User: The target is a DUF4376 domain-containing protein: MSVTDKSLTNEEIRARYFQRDLPIDRHGNFMERIGAQDQGRTGFCALLHYHLIEGMSDKEALARMKLYEMSEIEANFTLKRTKEFIANVLEIDLDEIRGNLKSTARYIYEDVQKMLLELDHRYEDERHGYIEFEGSHFQADESSRTILGQYIQADTAPEYWLDTLNTKHSPFTVDQCKALLGAIVARDQVLHSAMADNKRQIRELAEKRDYTGLKTLSESLGM
The starting nanobody, numbered sequentially, is: EVQLVESGGGLVQPGGSLRLSCAASGRAFERLGMAWFRQAPGQEREFVAGISGFSDSTLYADSVRGRFTNSRDNSKNTLYLQMNSLRAEDTAVYYCAAKYVLISYFNIRESKYRYWGQGTLVTVSS

Folding the sequences together gives this model.
């Protein structure tokens, strides 16, 4: 079944197949139904060519045709005719579009993994960064956290506590140990929430294949 | 990618003042933790002043506390170092450094910063 209608102009064909509100954009289920039920092969070819233009590979297209119970011979013929329509009627270089979309999909996968790892690194760096407490800056590394915990557990005040400038803070009470460790933990919670929220946004955009959204988010995070 | 360009260096007499600027290119300036480092001839680069990402929290090296003020203007994507009561030992090339943060961070170690400017020379002499 040919998808071409010589009464339509190329502009009308492009507007029909590139409009986001056409049936192709609304439903994955609608896509499956067009191929099986509505307008026969003409509807399926129109839907298929839209997805080829949006970056569906030949392999993906053939797999979808099997979902519509097309034979392999029928599927290959339909794919060939859809490509001829795209090239000859719409004047679109499908190989250029597919190359760009395949590169974009691979790029997005690699960038998503890099973004998630970068958020882990930022979290670890920042949770161990110096913390301001009572007008001075203190270490918040694992050693300091452990030693503060030991004094708190023993209910024993250290003789003094050093800040990042090696100034001795004396006396430094058990209550100050608790307050300092509490401030460190509170900062940890804020950092973890920020990391988790950003990771959630990245994963949601990746699942939707929202390439523009991922690029925008990456830029807003300085990635 | 962030590019940092320092300016405002020059020759000044002891007791004088200079203001250094570090213009940042790139996105999300407000997510940058930033710092100033300096290097005198024959010396290792040393920390001068840091400012954390979203907060105005600052840390100063002992040698400059009370004389230098670190600040930034997010609308101009610029970090400033106001240097007052300058001394001969402040003579150095001053570098701007930055890294992206989740919330806030700074450190005295230069290895913690990803992006660096080319430096601006400050000479304090009678």
């Amino acid at each position: 079944m040919s998808v071409t209608d010589k009464s339509l102009t190329n502009e009308e064909i492009r507007a029909r197949y590139f409009q986001r509100d056409l049936p192709i954009d609304r439903h994955g289920n609608f896509m499956e139904r067009i191929g099986a039920q509505d307008q026969g092969r003409t509807g399926f070819c129109a839907l298929l060519h839209y997805h080829l233009i949006e970056g569906m590979s030949d392999k993906e297209a053939l797999a979808r045709m099997k979902l519509y119970e097309m034979s392999e011979i029928e599927a290959n013929f339909t794919l060939k005719r859809t490509k001829e329509f795209i090239a000859n009627v719409l004047e679109i270089d499908l190989d250029e579009i597919r190359g760009n979309l395949k590169s974009t999909a691979r790029y997005i996968y690699e960038d998503v993994q890099k973004m998630l790892l970068e958020l882990d690194h930022r979290y670890e760096d920042e949770r161990h960064g110096y913390i301001e407490f009572e007008g001075s800056h203190f270490q918040a590394d694992e050693s300091s956290r452990t030693i503060l915990g030991q004094y708190i557990q023993a209910d024993t005040a250290p003789e003094y506590w050093l800040d990042t400038l090696n100034t001795k803070h004396s006396p430094f009470t058990v209550d100050q140990c608790k307050a300092l460790l509490g401030a460190i933990v509170a900062r940890d919670q804020v950092l973890h929430s920020a990391m988790a929220d950003n990771k959630r946004q990245i994963r949601e955009l990746a699942e939707k294949r929202d390439y523009t959204g991922l690029k925008t988010l990456s830029e807003s995070l300085g990635m | 990618e962030v590019q940092l360009v320092e300016s405002g260096g020059g020759l000044v007499q002891p007791g004088g003042s200079l203001r250094l600027s570090c213009a940042a290119s790139g996105r999300a300036f407000e997510r940058l933790g930033m710092a100033w480092f300096r290097q005198a001839p024959g010396q290792e680069r040393e920390f001068v002043a840091g400012i954390s990402g979203f907060s105005d929290s600052t840390l100063y090296a002992d040698s400059v506390r009370g004389r230098f003020t670190n600040s930034r203007d997010n609308s101009k994507n610029t970090l400033y170092l106001q240097m007052n009561s300058l001394r001969a030992e402040d003579t150095a090339v001053y570098y701007c450094a930055a890294k992206y943060v989740l919330i806030s961070y700074f450190n005295i170690r230069e290895s913690k910063y990803r992006y660096w400017g080319q430096g601006t020379l400050v000479t304090v002499s009678s």

Reply: All structures and binding changes here are computed predictions, unconfirmed by measurement.

User: What do A28G and E30S do in CDR1? Ala28 grazes the target's Glu219, Ser220 and Gly222, while Glu30 has no lasting contact.

Reply: The pair is predicted to impair binding, so the starting design remains the current lead. Neither new residue holds a contact. Glycine may loosen the loop, though the changes aren't tested separately.

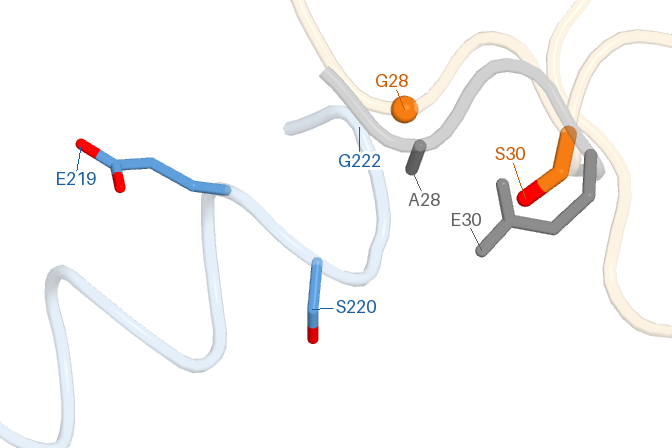
A28G and E30S near the target's Glu219, Ser220 and Gly222, with old side chains gray, new ones orange and target residues blue. The close-ups each come from a single predicted structure, whose polar contacts are dashed; the text follows the consensus of the predictions, so the two can differ.

User: How about L59F in CDR2 with F106L in CDR3? Leu59 rests against the target's Tyr130 and His137, and Phe106 also meets His137.

Reply: This mutant is expected to be a stronger binder and becomes the current lead. Phe59 keeps both contacts and reaches the target's Leu165. Leu106 gives up His137 but forms a backbone-to-backbone hydrogen bond with Tyr130, and the binder's Lys112 gains a salt bridge to Asp125. The larger ring at 59 may fill this patch better, but either change could be responsible.

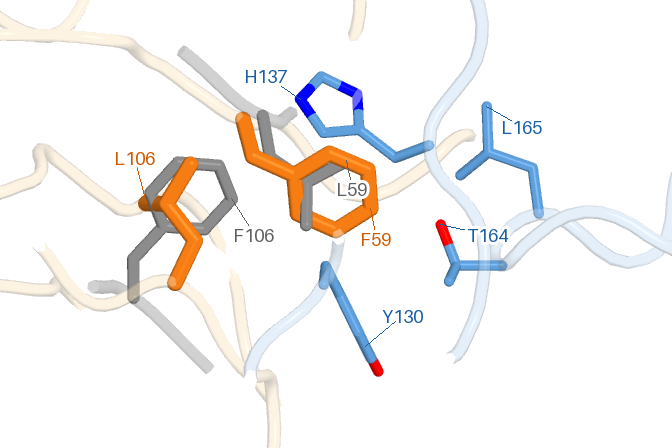
L59F and F106L beside the target's Tyr130, His137, Thr164 and Leu165.

User: And R31L with I108R? In CDR1, Arg31 hydrogen-bonds to the backbone of the target's Ser220 and touches Leu221. In CDR3, Ile108 lies against Tyr130.

Reply: Together they are predicted to be very harmful, and both are dropped. No reliable bound structure emerges. Leucine's side chain cannot donate the hydrogen bond to Ser220, which may matter, but this mutant alone can't assign blame.

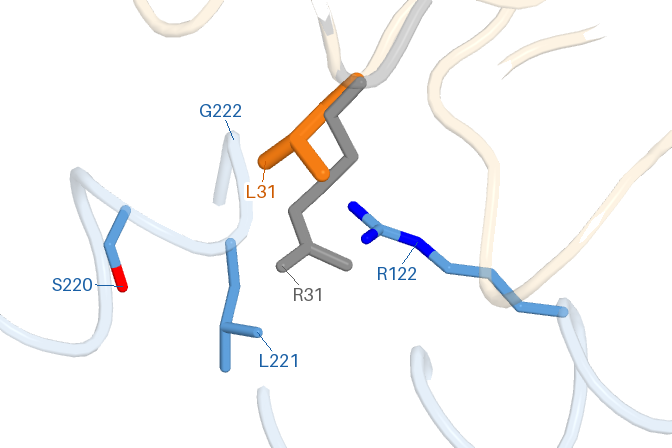
R31L, overlaid on the lead's pose, near the target's Ser220 and Leu221.

User: What about R27K? Arg27, in CDR1, leans on the target's helical Glu219 and forms a salt bridge with it.

Reply: It is predicted to be harmless, with no clear gain, so the lead keeps arginine. Lys27 makes the same contacts, suggesting that either long, positive side chain suits this glutamate.

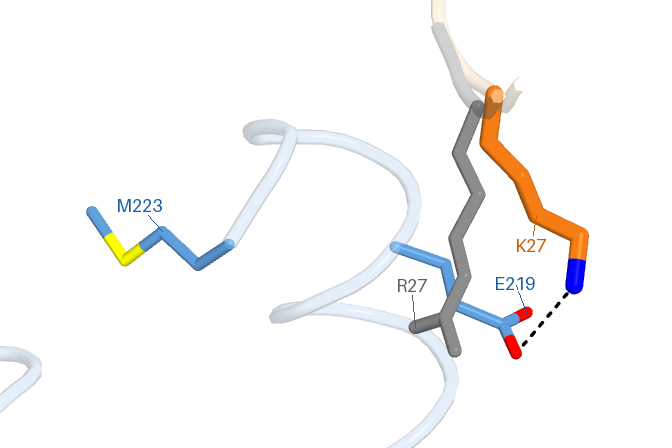
R27K beside the target's Glu219 and Met223.

User: Take F59S, Y100N and K112N. Phe59 covers the target's Tyr130, His137 and Leu165. In CDR3, Tyr100 touches Arg122 and Gly222, and Lys112 pairs with Asp125.

Reply: This mutant badly underperforms in silico and is set aside. Its placement on the target is uncertain. Removing two aromatic rings and a positive charge probably costs both packing and electrostatic attraction, in unknown shares.

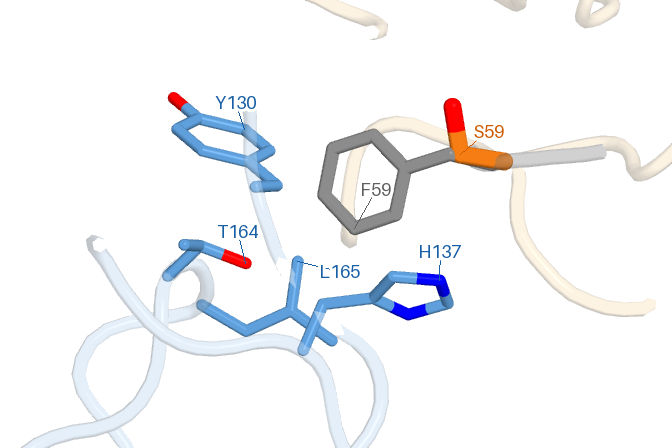
F59S, overlaid on the lead's pose, near the target's Tyr130, His137 and Leu165.

User: What happens with F54L, I108R and R109D? Ile108 contacts the target's Tyr130, while Phe54 in CDR2 and Arg109 in CDR3 have no stable partner.

Reply: The trio is predicted to improve binding, and all three enter the current lead. Arg108 hydrogen-bonds to Tyr130 and the backbone of Thr164, both in target loops, while Leu54 and Asp109 make no steady contact. Arginine's reach and hydrogen-bond donors plausibly help, though its effect isn't isolated. Its presence here also casts suspicion on R31L in the earlier pairing.

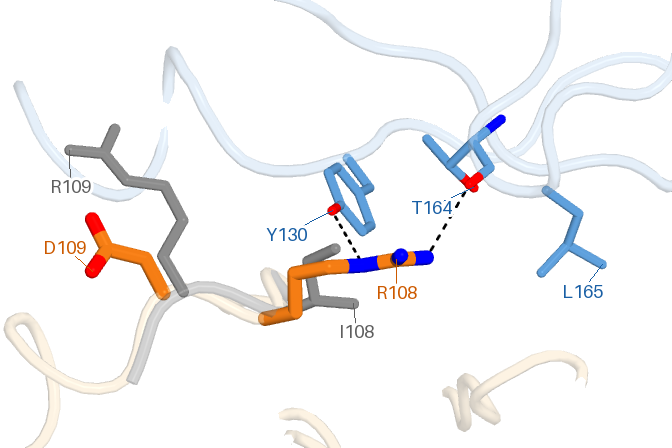
I108R and R109D near the target's Tyr130, Thr164 and Leu165.

User: How does I103Y fare? Ile103, in CDR3, nestles against the target's Val190, Leu191 and Ala194, and its backbone hydrogen-bonds to Glu126.

Reply: Expect a weaker binder, so isoleucine stays. Tyr103 retains the backbone bond and Val190 but loses Leu191 and Ala194. This nonpolar helical surface seems to fit a compact, branched side chain better than a long ring with a hydroxyl.

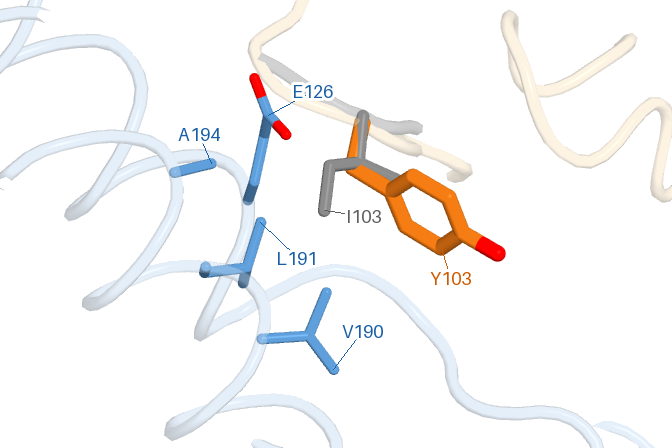
I103Y among the target's Glu126, Val190, Leu191 and Ala194.

User: Consider L102I, S104R and L106R, all in CDR3. Leu102 sits against the target's Arg122, Tyr123 and Met195. The backbones of Leu102 and Ser104 hydrogen-bond to Glu126, and that of Leu106 to Tyr130.

Reply: These changes are predicted to impair binding severely, and none is kept. The complex can't be modelled with confidence. A loop held by its backbone lies close to the target, so two bulky arginines and a differently branched residue at 102 may not fit.

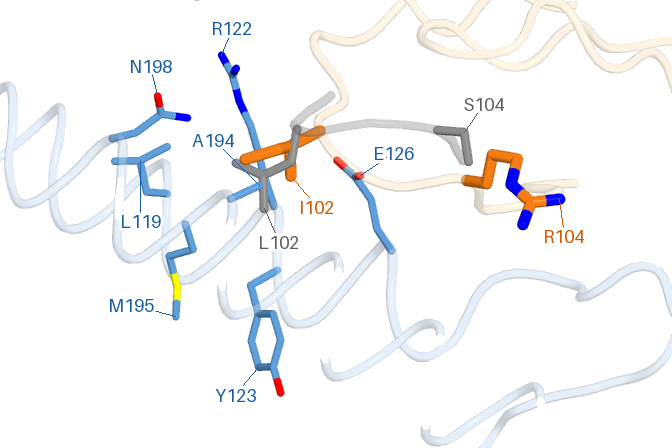
L102I and S104R, overlaid on the lead's pose, near the target's Arg122, Tyr123, Glu126 and Met195.

User: And Y100Q with L106P? In the current lead, Tyr100 touches the target's Gly222, and Leu106 has its backbone bond to Tyr130.

Reply: The mutant is expected to be a far weaker binder, leaving the lead unchanged. It has no dependable docked position. Proline lacks a backbone NH and restricts loop shape, so it could disrupt the pairing with Tyr130. Losing the ring at 100 may also contribute.

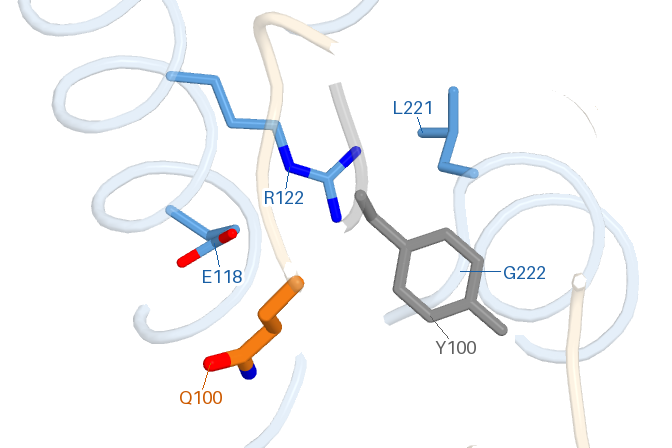
Y100Q, overlaid on the lead's pose, near the target's Arg122 and Gly222.

User: What of R31Q, F59E and Y100G? Arg31 engages the target's Ser220 and Leu221, Tyr100 meets Gly222, and Phe59 spans Tyr130, His137, Thr164 and Leu165.

Reply: In silico, this mutant underperforms by a wide margin and is discarded. No trustworthy arrangement is found. Glutamate puts a charge where a nonpolar ring fitted, glycine removes another ring, and glutamine lacks arginine's charge and reach. Any of these could be costly.

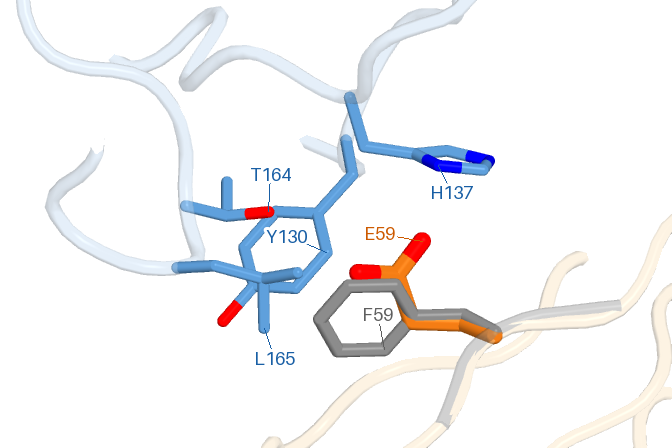
F59E, overlaid on the lead's pose, near the target's Tyr130, His137, Thr164 and Leu165.

User: What does S52G do? Ser52, in CDR2, makes no persistent contact with the target.

Reply: It is predicted to be helpful and joins the current lead. Gly52 has no steady contact either, so the contacts don't explain the gain. Glycine might let CDR2 settle differently, but that is speculation.

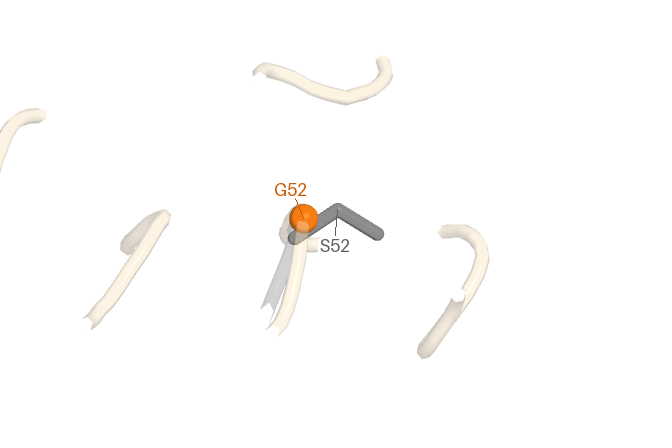
S52G, with no target residue close enough to be drawn.

User: How about R31L with S55D? Arg31 bonds to the target's Ser220 backbone and touches Leu221, while Ser55 in CDR2 has no regular partner.

Reply: The predicted harm is large, and the lead stays as it is. No convincing complex forms in the prediction. Both mutants carrying Leu31 fare this way, which points to the lost hydrogen bond or charge, although Asp55 can't be cleared.

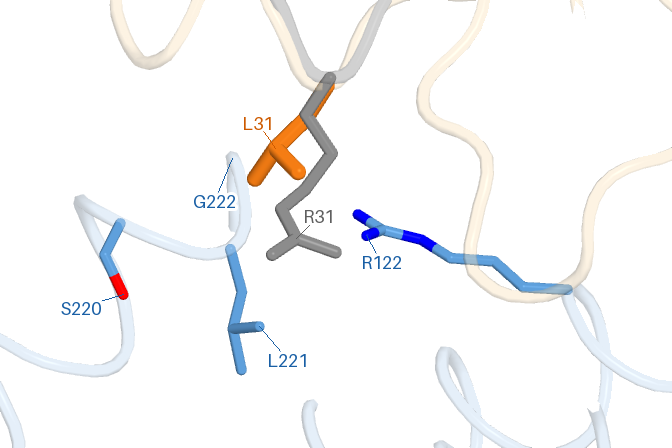
R31L, overlaid on the lead's pose, beside the target's Arg122, Ser220 and Leu221.

User: And R31K alone, replacing that same arginine at the target's Ser220 and Leu221?

Reply: Predicted binding is about unchanged, so the lead retains Arg31. Lys31 keeps the hydrogen bond to Ser220 but loses Leu221. A long, positive donor therefore seems more important than that packing, consistent with the leucine and glutamine mutants.

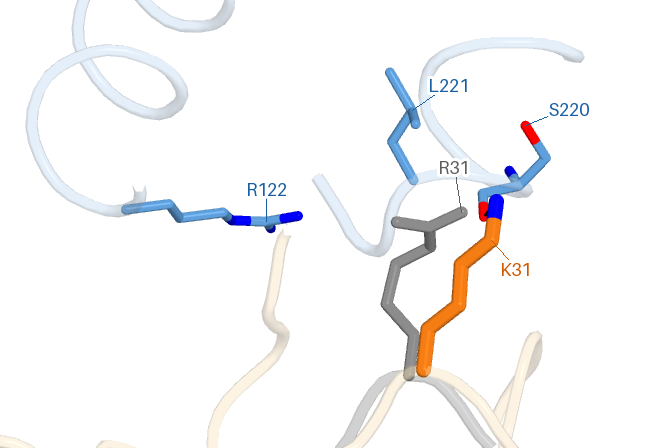
R31K near the target's Arg122, Ser220 and Leu221.

User: What about V101A and L102F in CDR3? Val101 touches the target's Glu126. Leu102 fits among Arg122, Tyr123, Glu126 and Met195, with a backbone bond to Glu126.

Reply: The pair is predicted to be highly harmful and isn't carried forward. How it would dock is unclear. Phenylalanine may crowd the space between these helices, while alanine offers less packing. Both replacements for Leu102 come with other changes, so a strict need for leucine is unproven.

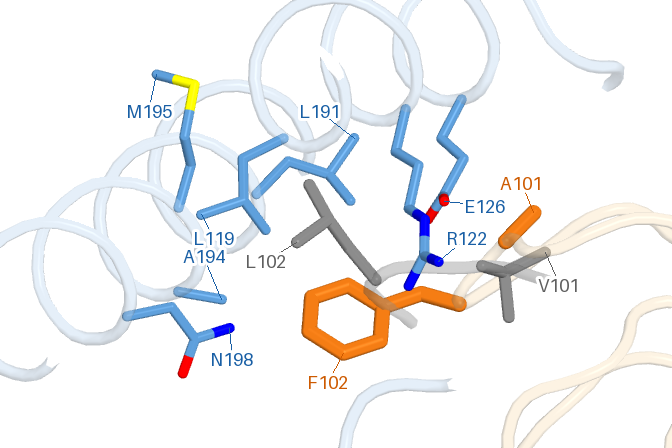
L102F and V101A, overlaid on the lead's pose, near the target's Arg122, Glu126 and Met195.

User: How do Y100V and Y105M fare? Tyr100 contacts the target's Arg122 and Gly222, and Tyr105, also in CDR3, lies along Asp125, Glu126 and Gly129.

Reply: This mutant underperforms in silico, so both tyrosines stay. Val100 keeps Arg122 but loses Gly222, and Met105 loses only Gly129. The binder's Asn107 and Lys112 stop packing against Tyr130 and Asp125 respectively, while its Lys99 gains packing on Asp125. Flat rings probably cover these glycines better than the replacements can.

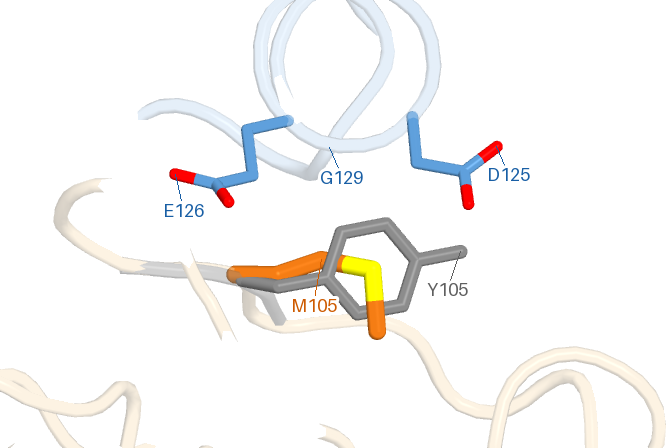
Y105M beside the target's Asp125, Glu126 and Gly129.

User: Which design is best overall, and what does this target want?

Reply: The best carries S52G, F54L, L59F, F106L, I108R and R109D. It has a confidently modelled interface and is expected to be a much stronger binder than the start.

Its sequence is: EVQLVESGGGLVQPGGSLRLSCAASGRAFERLGMAWFRQAPGQEREFVAGIGGLSDSTFYADSVRGRFTNSRDNSKNTLYLQMNSLRAEDTAVYYCAAKYVLISYLNRDESKYRYWGQGTLVTVSS

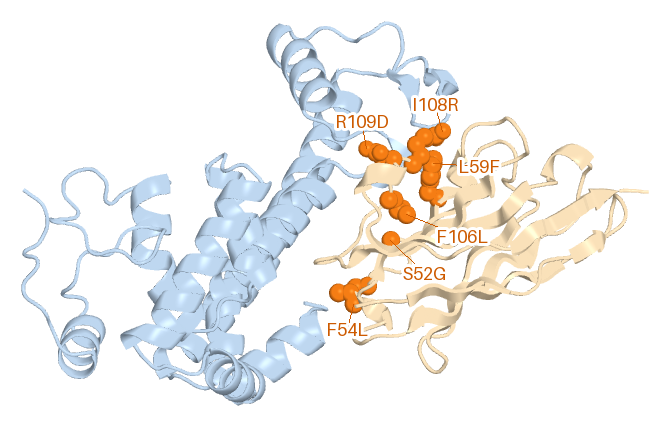
The whole final complex, with the target pale blue, the binder pale orange and side chains that differ from the start as orange spheres.

The predictions favor a CDR3 whose backbone grips the target's Glu126 through positions 102 to 104, and Tyr130 through 106. They favor aliphatic side chains at the binder's 101 to 103, especially isoleucine over tyrosine at 103, with tyrosines at 100 and 105 and phenylalanine at 59 against Tyr130 and His137.

Around this core, they favor positive residues on the binder: arginine or lysine at 27 for Glu219 and at 31 for Ser220, lysines at 99 and 112 for Asp125, and arginine at 108 for Tyr130 and Thr164. Glycine at 52 is favored without making contact.

They disfavor extra bulk at 102 to 104, proline or arginine at 106, small polar or acidic residues at 59, losing the ring at 100, and uncharged residues at 31. Most of these warnings rest on combined changes, so they are less certain for any single position.